Substitutions in a minibinder against ribosome-binding factor A

The site on ribosome-binding factor A from Flavobacteriales poses a mixed chemical problem. Its helices present both charged and aliphatic side chains, while its strands offer hydroxyls and backbone groups alongside nonpolar residues. A binder must cover this surface while compensating for the water it displaces from polar groups. All structures and binding changes described here are computed, with a model ranking predicted interfaces, and none is measured.

Target sequence: MDSQRQKKVSTLIKKDIGVIIDSFLRNRVFKGVLVSVTKVKTTSDLSQSKVFLSVFPSGKTTELLSFLVKNKFEIKRKFISLVRGQLRVMPEINFLIDDSLDYIEKIENVIKNGGENPIKK

Starting binder sequence: SPELRARLFAELQRKYDEYRRAFGAFADFVKNTPAGSDVDEFVRLFDAYNQAREDLDGAGDRFAAQ

This is the structural model for those sequences.
């Protein structure tokens, strides 16, 4: 169960990292790529935060993840600037892929076939 | 039961339609709005899109359990 501090950190990261990533990508060569931060999981010692990303179109996922990892330092700097000391210690940010878009594609296929095939997760 | 399956499929279709609308609104905003120029609207549409995705995922799970 997440502590109140873990929840505060995760909420700040989800909101502000999402905005920063969008701005960072649109000002560069990733126009037309939509990224969403779907969830954030922060360790109990507040040292690490897993930031789960959903990328559309899904074919851009590997390229976008690579780009975000290469630029992680700059993204963290922008985040620290936005939170302006609300966090005493900045957690290490780790970007991960949320694969729920694969499931949504399966749902789309079921709807197109009138519900006759089962959804396999 | 065929009646339960039909109700769950109808719910799945409704959540899919909601997802399509929320995705479209968010994607259109990103396409047409300069980055960082309206952070409140970005967050509102971002949250709506994520909620619609969660709702669709849940409806999918309920339908798949049949």
């Amino acid at each position: 169960m997440d502590s109140q501090r873990q929840k505060k950190v995760s909420t700040l990261i989800k909101k502000d990292i999402g905005v920063i990533i969008d701005s960072f990508l649109r000002n560069r060569v990733f126009k037309g790529v939509l990224v969403s931060v779907t969830k954030v999981k922060t360790t109990s010692d507040l040292s690490q935060s897993k930031v789960f990303l959903s990328v559309f179109p899904s074919g851009k996922t590997t390229e976008l993840l690579s780009f975000l990892v290469k630029n992680k330092f700059e993204i963290k700097r922008k985040f620290i600037s936005l939170v302006r000391g609300q966090l005493r210690v900045m957690p290490e940010i780790n970007f991960l892929i949320d694969d729920s878009l694969d499931y949504i594609e399966k749902i789309e296929n079921v709807i197109k076939n009138g519900g006759e095939n089962p959804i396999k997760k | 039961s065929p009646e339960l399956r039909a109700r769950l499929f109808a719910e799945l279709q409704r959540k899919y339609d909601e997802y399509r609308r929320a995705f479209g609104a968010f994607a259109d905003f990103v396409k047409n709005t300069p980055a960082g120029s309206d952070v409140d609207e970005f967050v509102r549409l971002f949250d709506a899109y994520n909620q619609a995705r969660e709702d669709l995922d849940g409806a999918g799970d309920r339908f798949a359990a049949q």

The binder has 66 residues and meets the target with two helices and their connecting loop. Each round modifies the best design so far, called the baseline, and is compared with it.

Round 1 makes p.Asn50His in binder helix 2 and comes out far behind in the prediction. Asn50 hydrogen-bonds to target Ser36 and the backbone of Val37, both in a strand. With histidine, the model cannot place the binder reliably, so its contacts are unknown. The ring may be unable to reproduce the amide's bonding geometry. The starting design remains the baseline.

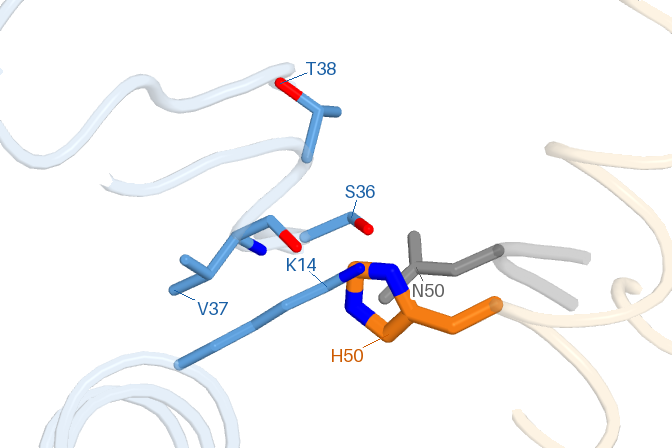
Binder p.Asn50His is shown with target Ser36, Val37 and Thr38, with the old side chain gray, the new one orange and target residues blue. These views use one predicted model apiece and draw its polar contacts as dashes; the text counts only contacts that most of the models share.

Round 2 makes p.Arg53Met in helix 2 and ranks far better. Arginine hydrogen-bonds to target Ser54 and Ser100 and lies against Leu101 and Ile104. Methionine keeps only Ile104, while binder Phe46 gains contact with target Gly18. A neutral chain probably suits these aliphatic neighbors better than a charge that is costly to bury, even at the price of hydrogen bonds. Met53 is carried forward.

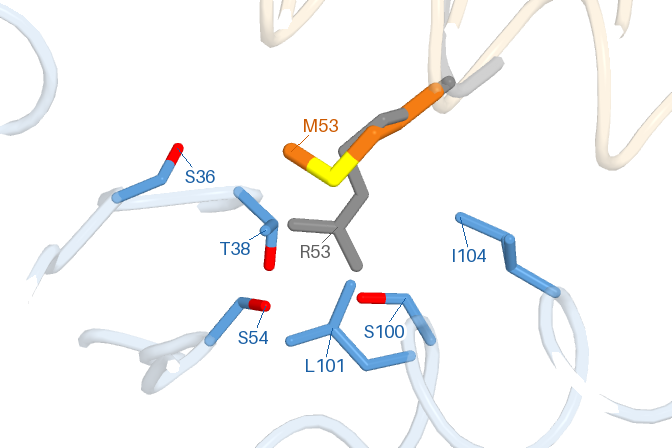
Binder p.Arg53Met is shown with target Ser54, Ser100, Leu101 and Ile104.

Round 3 combines p.Asp28Ser in helix 1 with p.Phe46Met in helix 2, and the pair comes out ahead in the prediction. Neither residue at position 28 engages the target consistently. Met46 retains target Ser36 and Val37 but leaves Gly18. Binder Asp47 switches its salt bridge from target Lys15 to Lys14, binder Asn50 and Met53 reach target Thr38 and Leu101 respectively, and binder Gln13 loses target Ile111. Flexible methionine may let the helix settle against the strand, although neither substitution is isolated. Both join the baseline.

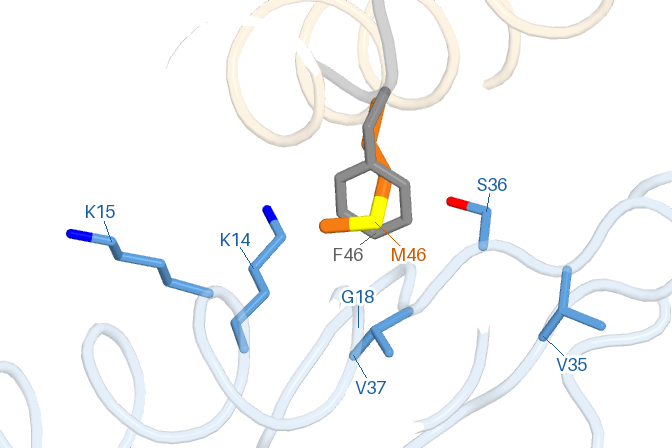
Binder p.Phe46Met is shown with target Lys14, Gly18, Ser36 and Val37.

Round 4 introduces p.Tyr19Gln and p.Val30His in helix 1 and ranks worse. Gln19 gives up the tyrosine's contact with target Ile104. His30 preserves the backbone hydrogen bond to target Arg26 and the contact with Leu34, and now also leans on Arg26 and bonds to Asp22. Lost nonpolar cover over Ile104 may outweigh these gains, but the effects cannot be separated. Neither substitution is kept.

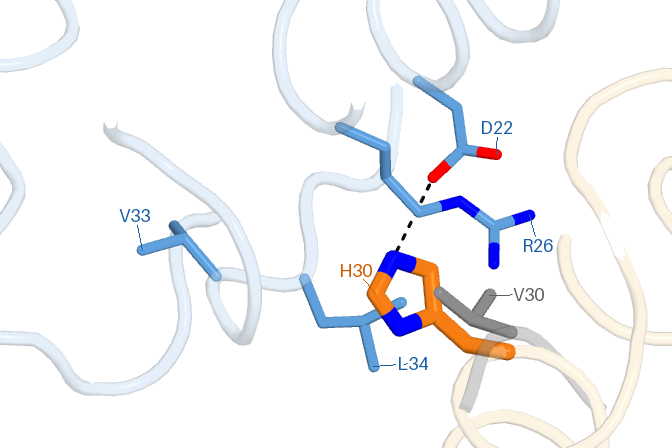
Binder p.Val30His is shown with target Asp22, Arg26 and Leu34.

In round 5, p.Leu12Trp and p.Tyr19Phe in helix 1 come out far behind in the prediction. The binder adopts a different pose. Leu12 rests against target Ile107 and Ile111, whereas Trp12 meets Ile107, Pro118 and Ile119. Binder position 19 adds target Tyr103 to its contact with Ile104. The bulky indole may contribute to the rearrangement, and the baseline is unchanged.

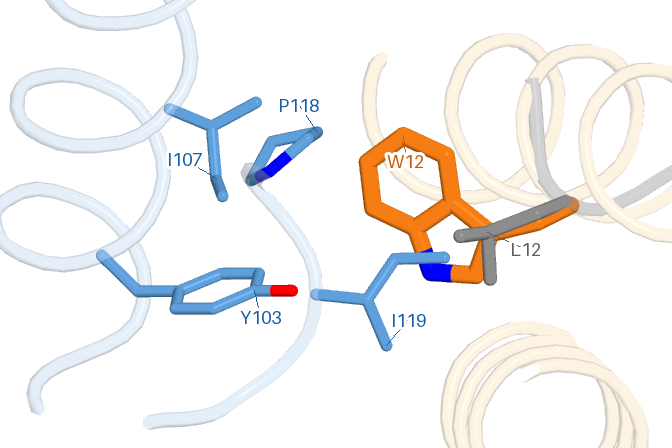
Binder p.Leu12Trp is shown with target Ile107, Pro118 and Ile119, with the old binder laid onto the new pose.

Round 6 pairs p.Tyr19Phe with p.Lys31Ala, also in helix 1, and ranks better. Phe19 reaches target Leu101 as well as Ile104, and binder Gln13 regains target Ile111. Position 31 has no lasting target contact before or after. A ring without a hydroxyl plausibly fits this aliphatic patch better, though Ala31 could contribute indirectly. The result also suggests that Phe19 alone does not explain round 5. Both substitutions are carried forward.

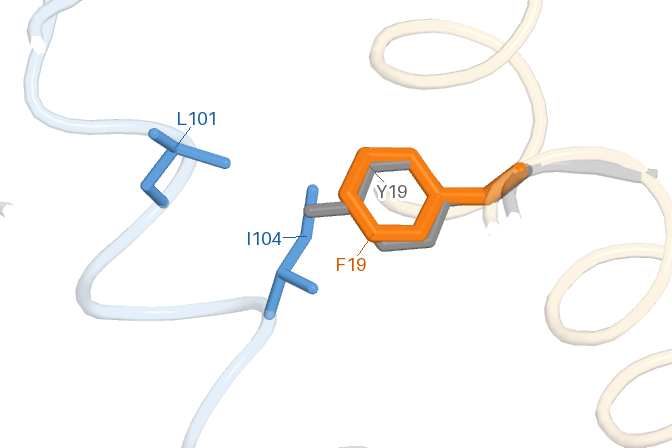
Binder p.Tyr19Phe is shown with target Leu101 and Ile104.

Round 7 combines p.Phe19Ile with the loop substitution p.Ala35Gln, and the design ranks far worse. Ile19 still touches target Ile104 but no longer Leu101, while Gln35 meets target Ser23 and Arg26 just as alanine does. The shorter, branched isoleucine may cover the patch poorly, although a cost from the larger loop residue cannot be excluded. Both are discarded.

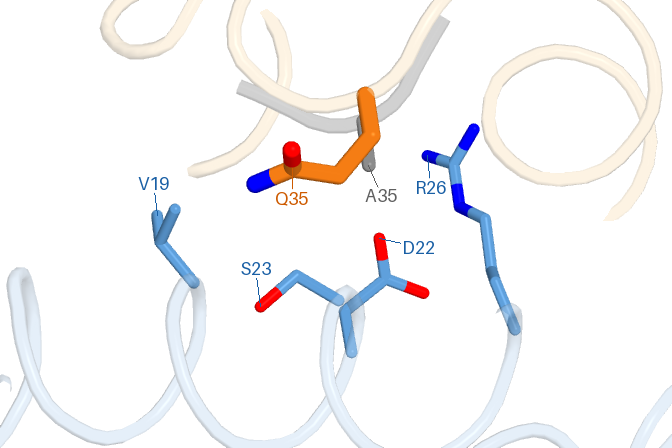
Binder p.Ala35Gln is shown with target Ser23 and Arg26.

With p.Met46Gln and p.Gly60Arg in helix 2, round 8 comes out behind in the prediction. In the current baseline, Met46 lies against target Lys14, Ser36 and Val37. Glutamine keeps Ser36 and bonds to the Val37 backbone. Arg60 replaces glycine's backbone hydrogen bond to target Tyr103 with packing against Tyr103 and Ile107. Binder Met53 and Leu56 both lose target Ile104, suggesting that the new contacts disturb the seating of helix 2. The baseline stands.

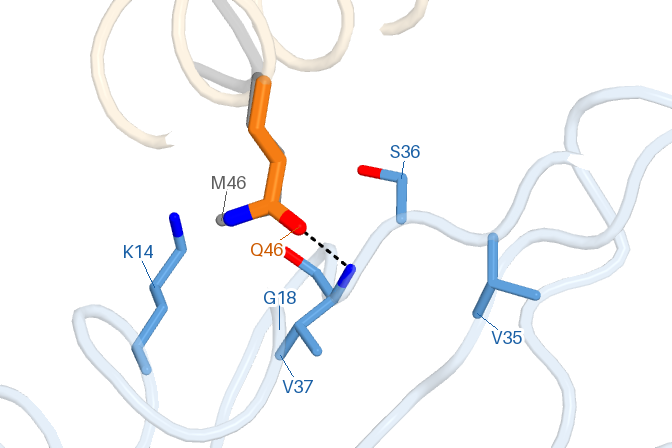
Binder p.Met46Gln is shown with target Lys14, Ser36 and Val37.

Round 9 makes p.Asn50Asp and p.Phe63Ser in helix 2 and ranks worse. Asp50 retains target Ser36 and Thr38 and forms a salt bridge with Lys14, but loses the bond to the Val37 backbone, perhaps because a carboxylate cannot donate a hydrogen bond. Phe63 covers target Gly115 and Ile119, whereas serine only grazes Ile119. Binder Arg5 also loses its bond to the target Gly115 backbone. Either substitution could be responsible, and neither is retained.

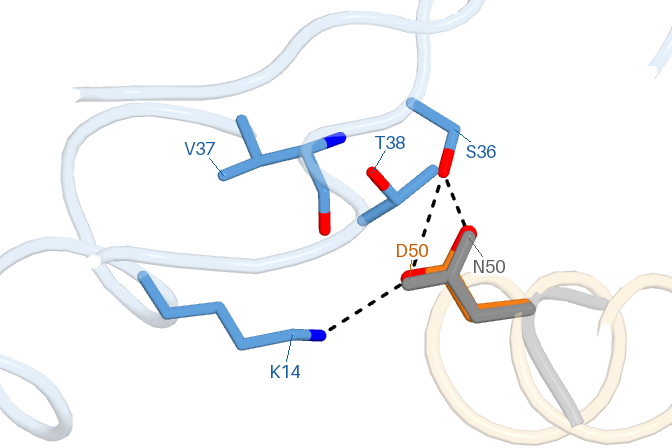
Binder p.Asn50Asp is shown with target Lys14, Ser36, Val37 and Thr38.

Round 10 tests p.Phe26Leu in helix 1, which comes out behind in the prediction. Both side chains contact target Leu34, but binder Ala35 loses target Arg26 and binder Met46 loses target Val37. The broader aromatic ring may support neighboring parts of the interface in a way that leucine cannot. Phe26 stays.

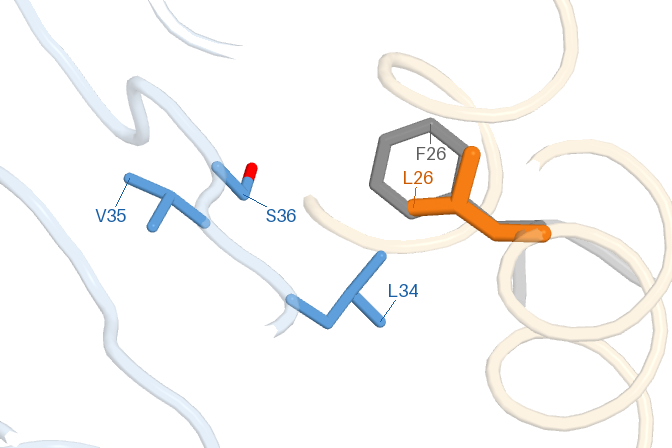
Binder p.Phe26Leu is shown with target Leu34, Val35 and Ser36.

In round 11, p.Leu12Trp together with p.Gly60Ile ranks worse. Here Trp12 keeps leucine's partners, target Ile107 and Ile111, while Ile60 touches target Tyr103 without glycine's backbone hydrogen bond. Binder Arg20 gains a salt bridge with target Glu108, but binder Phe9 loses target Ile111 and Gly114, and binder Arg5 loses target Gly115. Added bulk at either position may push the start of helix 1 away from the target. The pair is dropped.

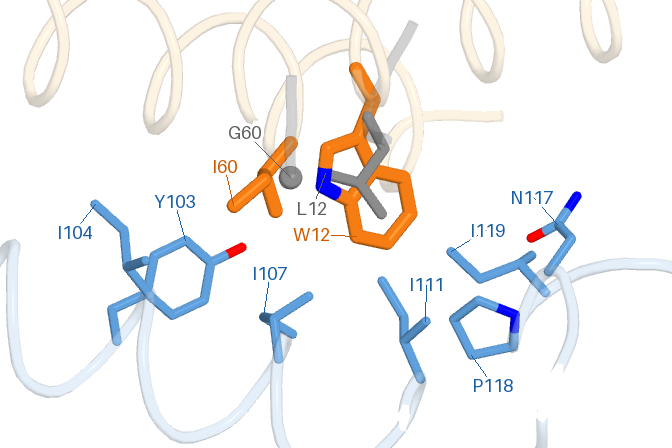
Binder p.Leu12Trp and p.Gly60Ile are shown with target Tyr103, Ile107 and Ile111.

Round 12 places p.Ala35Asp in the loop and ranks about level with the baseline. Aspartate maintains contact with target Ser23 and Arg26 and adds a hydrogen bond to Ser23, but brings its negative charge near target Asp22. The bond and the repulsion may roughly cancel. Ala35 is retained.

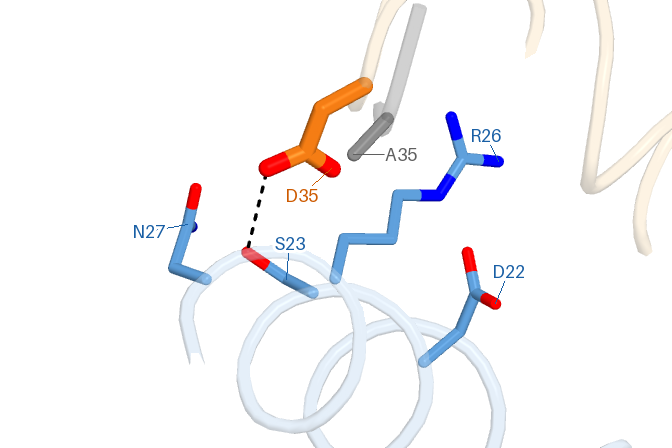
Binder p.Ala35Asp is shown with target Asp22, Ser23 and Arg26.

Round 13 introduces p.Gln13Ile and p.Val30Asp in helix 1 and comes out behind in the prediction. Ile13 touches target Ile111 as glutamine does. Asp30 keeps the backbone bond to target Arg26 and the contact with Leu34, and forms a salt bridge with Arg26, yet it also sits near target Asp22. Binder Ala35 loses target Arg26. Repulsion and the cost of dehydrating a carboxylate may exceed the bridge's benefit, though Ile13 is not tested alone. Neither is adopted.

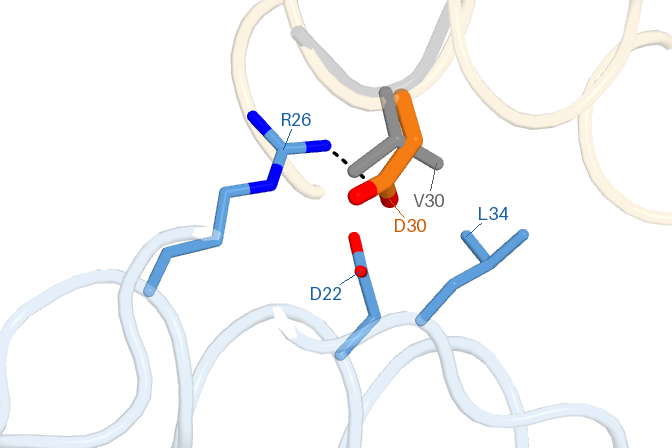
Binder p.Val30Asp is shown with target Asp22, Arg26 and Leu34.

For round 14 the substitution is p.Asn50Trp, and it ranks far worse. Tryptophan lies against target Thr38 and bonds to its backbone, but forfeits asparagine's hydrogen bonds to Ser36 and Val37. Binder Phe19 also loses target Leu101. As with the earlier replacements here, the likely lesson is that this strand suits a compact amide able to both donate and accept hydrogen bonds. Asn50 remains.

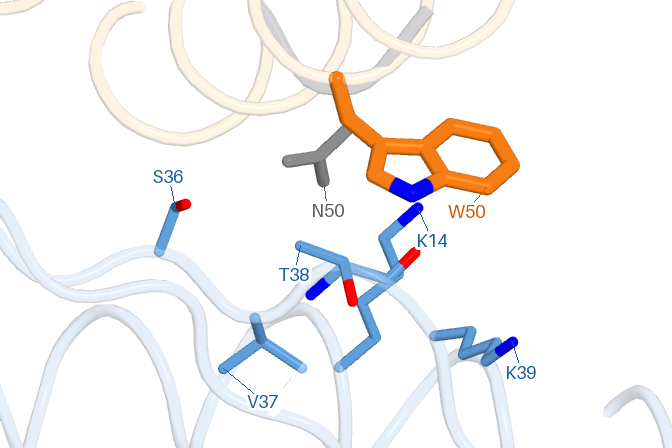
Binder p.Asn50Trp is shown with target Ser36, Val37 and Thr38.

Round 15 makes p.Gln13His, leaving the ranking essentially unchanged. Histidine and glutamine both rest against target Ile111, which suggests that this contact does not depend on the amide. The baseline keeps Gln13.

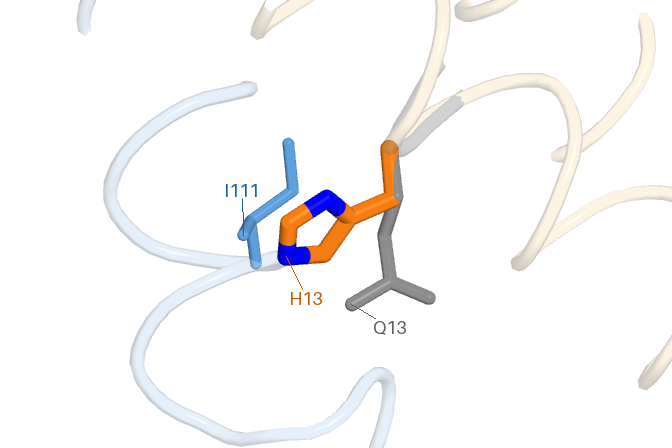
Binder p.Gln13His is shown with target Ile111.

Round 16 tests p.Ala27Val in helix 1 and comes out about even in the prediction. Valine, like alanine, only brushes target Leu34, so the added nonpolar bulk apparently finds little to cover. Binder Ala35 loses target Arg26 without evident cost, making that loss a weak explanation for other rounds. Ala27 stays.

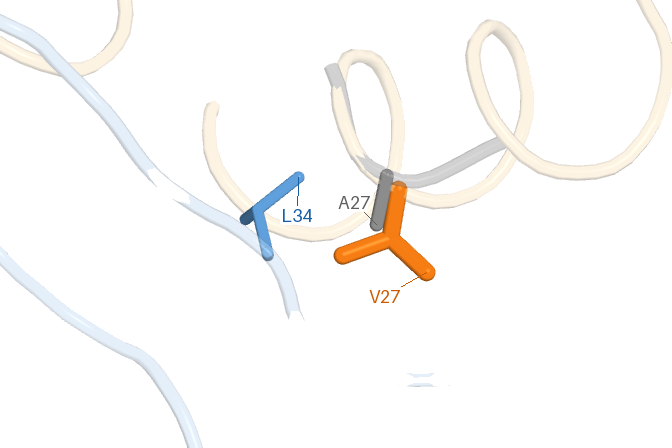
Binder p.Ala27Val is shown with target Leu34.

Round 17 combines p.Met46Ile and p.Asn50Ser and ranks far worse. Ile46 keeps target Ser36 but loses Lys14 and Val37. Ser50 lacks asparagine's hydrogen bonds and scarcely reaches target Thr38. Binder Tyr49 gains bonds to target Ser36 and Ser54, but binder Gly60 and Asp61 lose their backbone bonds to target Tyr103, and binder Phe63 loses target Ile119. The shorter side chains may together loosen the fit at the strand and shift helix 2. Neither is carried forward.

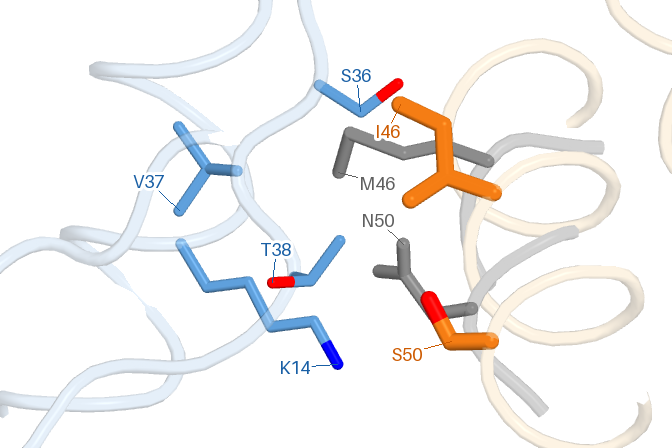
Binder p.Met46Ile and p.Asn50Ser are shown with target Lys14, Ser36, Val37 and Thr38.

The best design overall is the one from round 6, carrying p.Tyr19Phe, p.Asp28Ser, p.Lys31Ala, p.Phe46Met and p.Arg53Met. It ranks far better than the start, and its interface is predicted with confidence.

Final binder sequence: SPELRARLFAELQRKYDEFRRAFGAFASFVANTPAGSDVDEFVRLMDAYNQAMEDLDGAGDRFAAQ

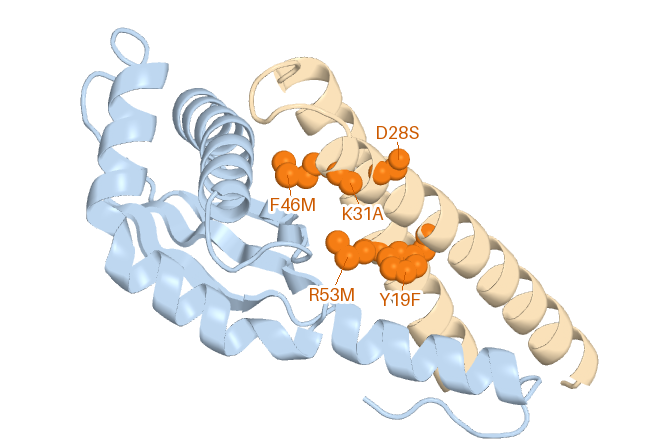
The final complex is shown with the target pale blue, the binder pale orange and the side chains that differ from the start as orange spheres.

Against this target, the predictions favor nonpolar cover for Leu101 and Ile104, supplied by binder Met53 and Phe19. The evidence is clearest for methionine, which is tested alone. At the target strand they favor binder Asn50, whose amide bonds to Ser36 and the Val37 backbone, and every design that replaces it falls behind. They also prefer phenylalanine to leucine at binder position 26 beside target Leu34 and, on the evidence of paired substitutions, flexible methionine at position 46.

The best design also retains binder Phe9, Leu12 and Tyr16 around target Ile111, binder Gly60 and Asp61 at target Tyr103, and binder Phe63 against the target loop, although their separate contributions are unresolved. Binder positions 13, 27 and 35 tolerate histidine, valine and aspartate respectively, without predicted gain. The paired rounds caution against bulk at positions 12 and 60, removal of the ring at 19 or 63, and polar or charged replacements for Val30. Overall, the predictions favor preserving the strand hydrogen bonds and close nonpolar packing over adding new polar contacts at their expense.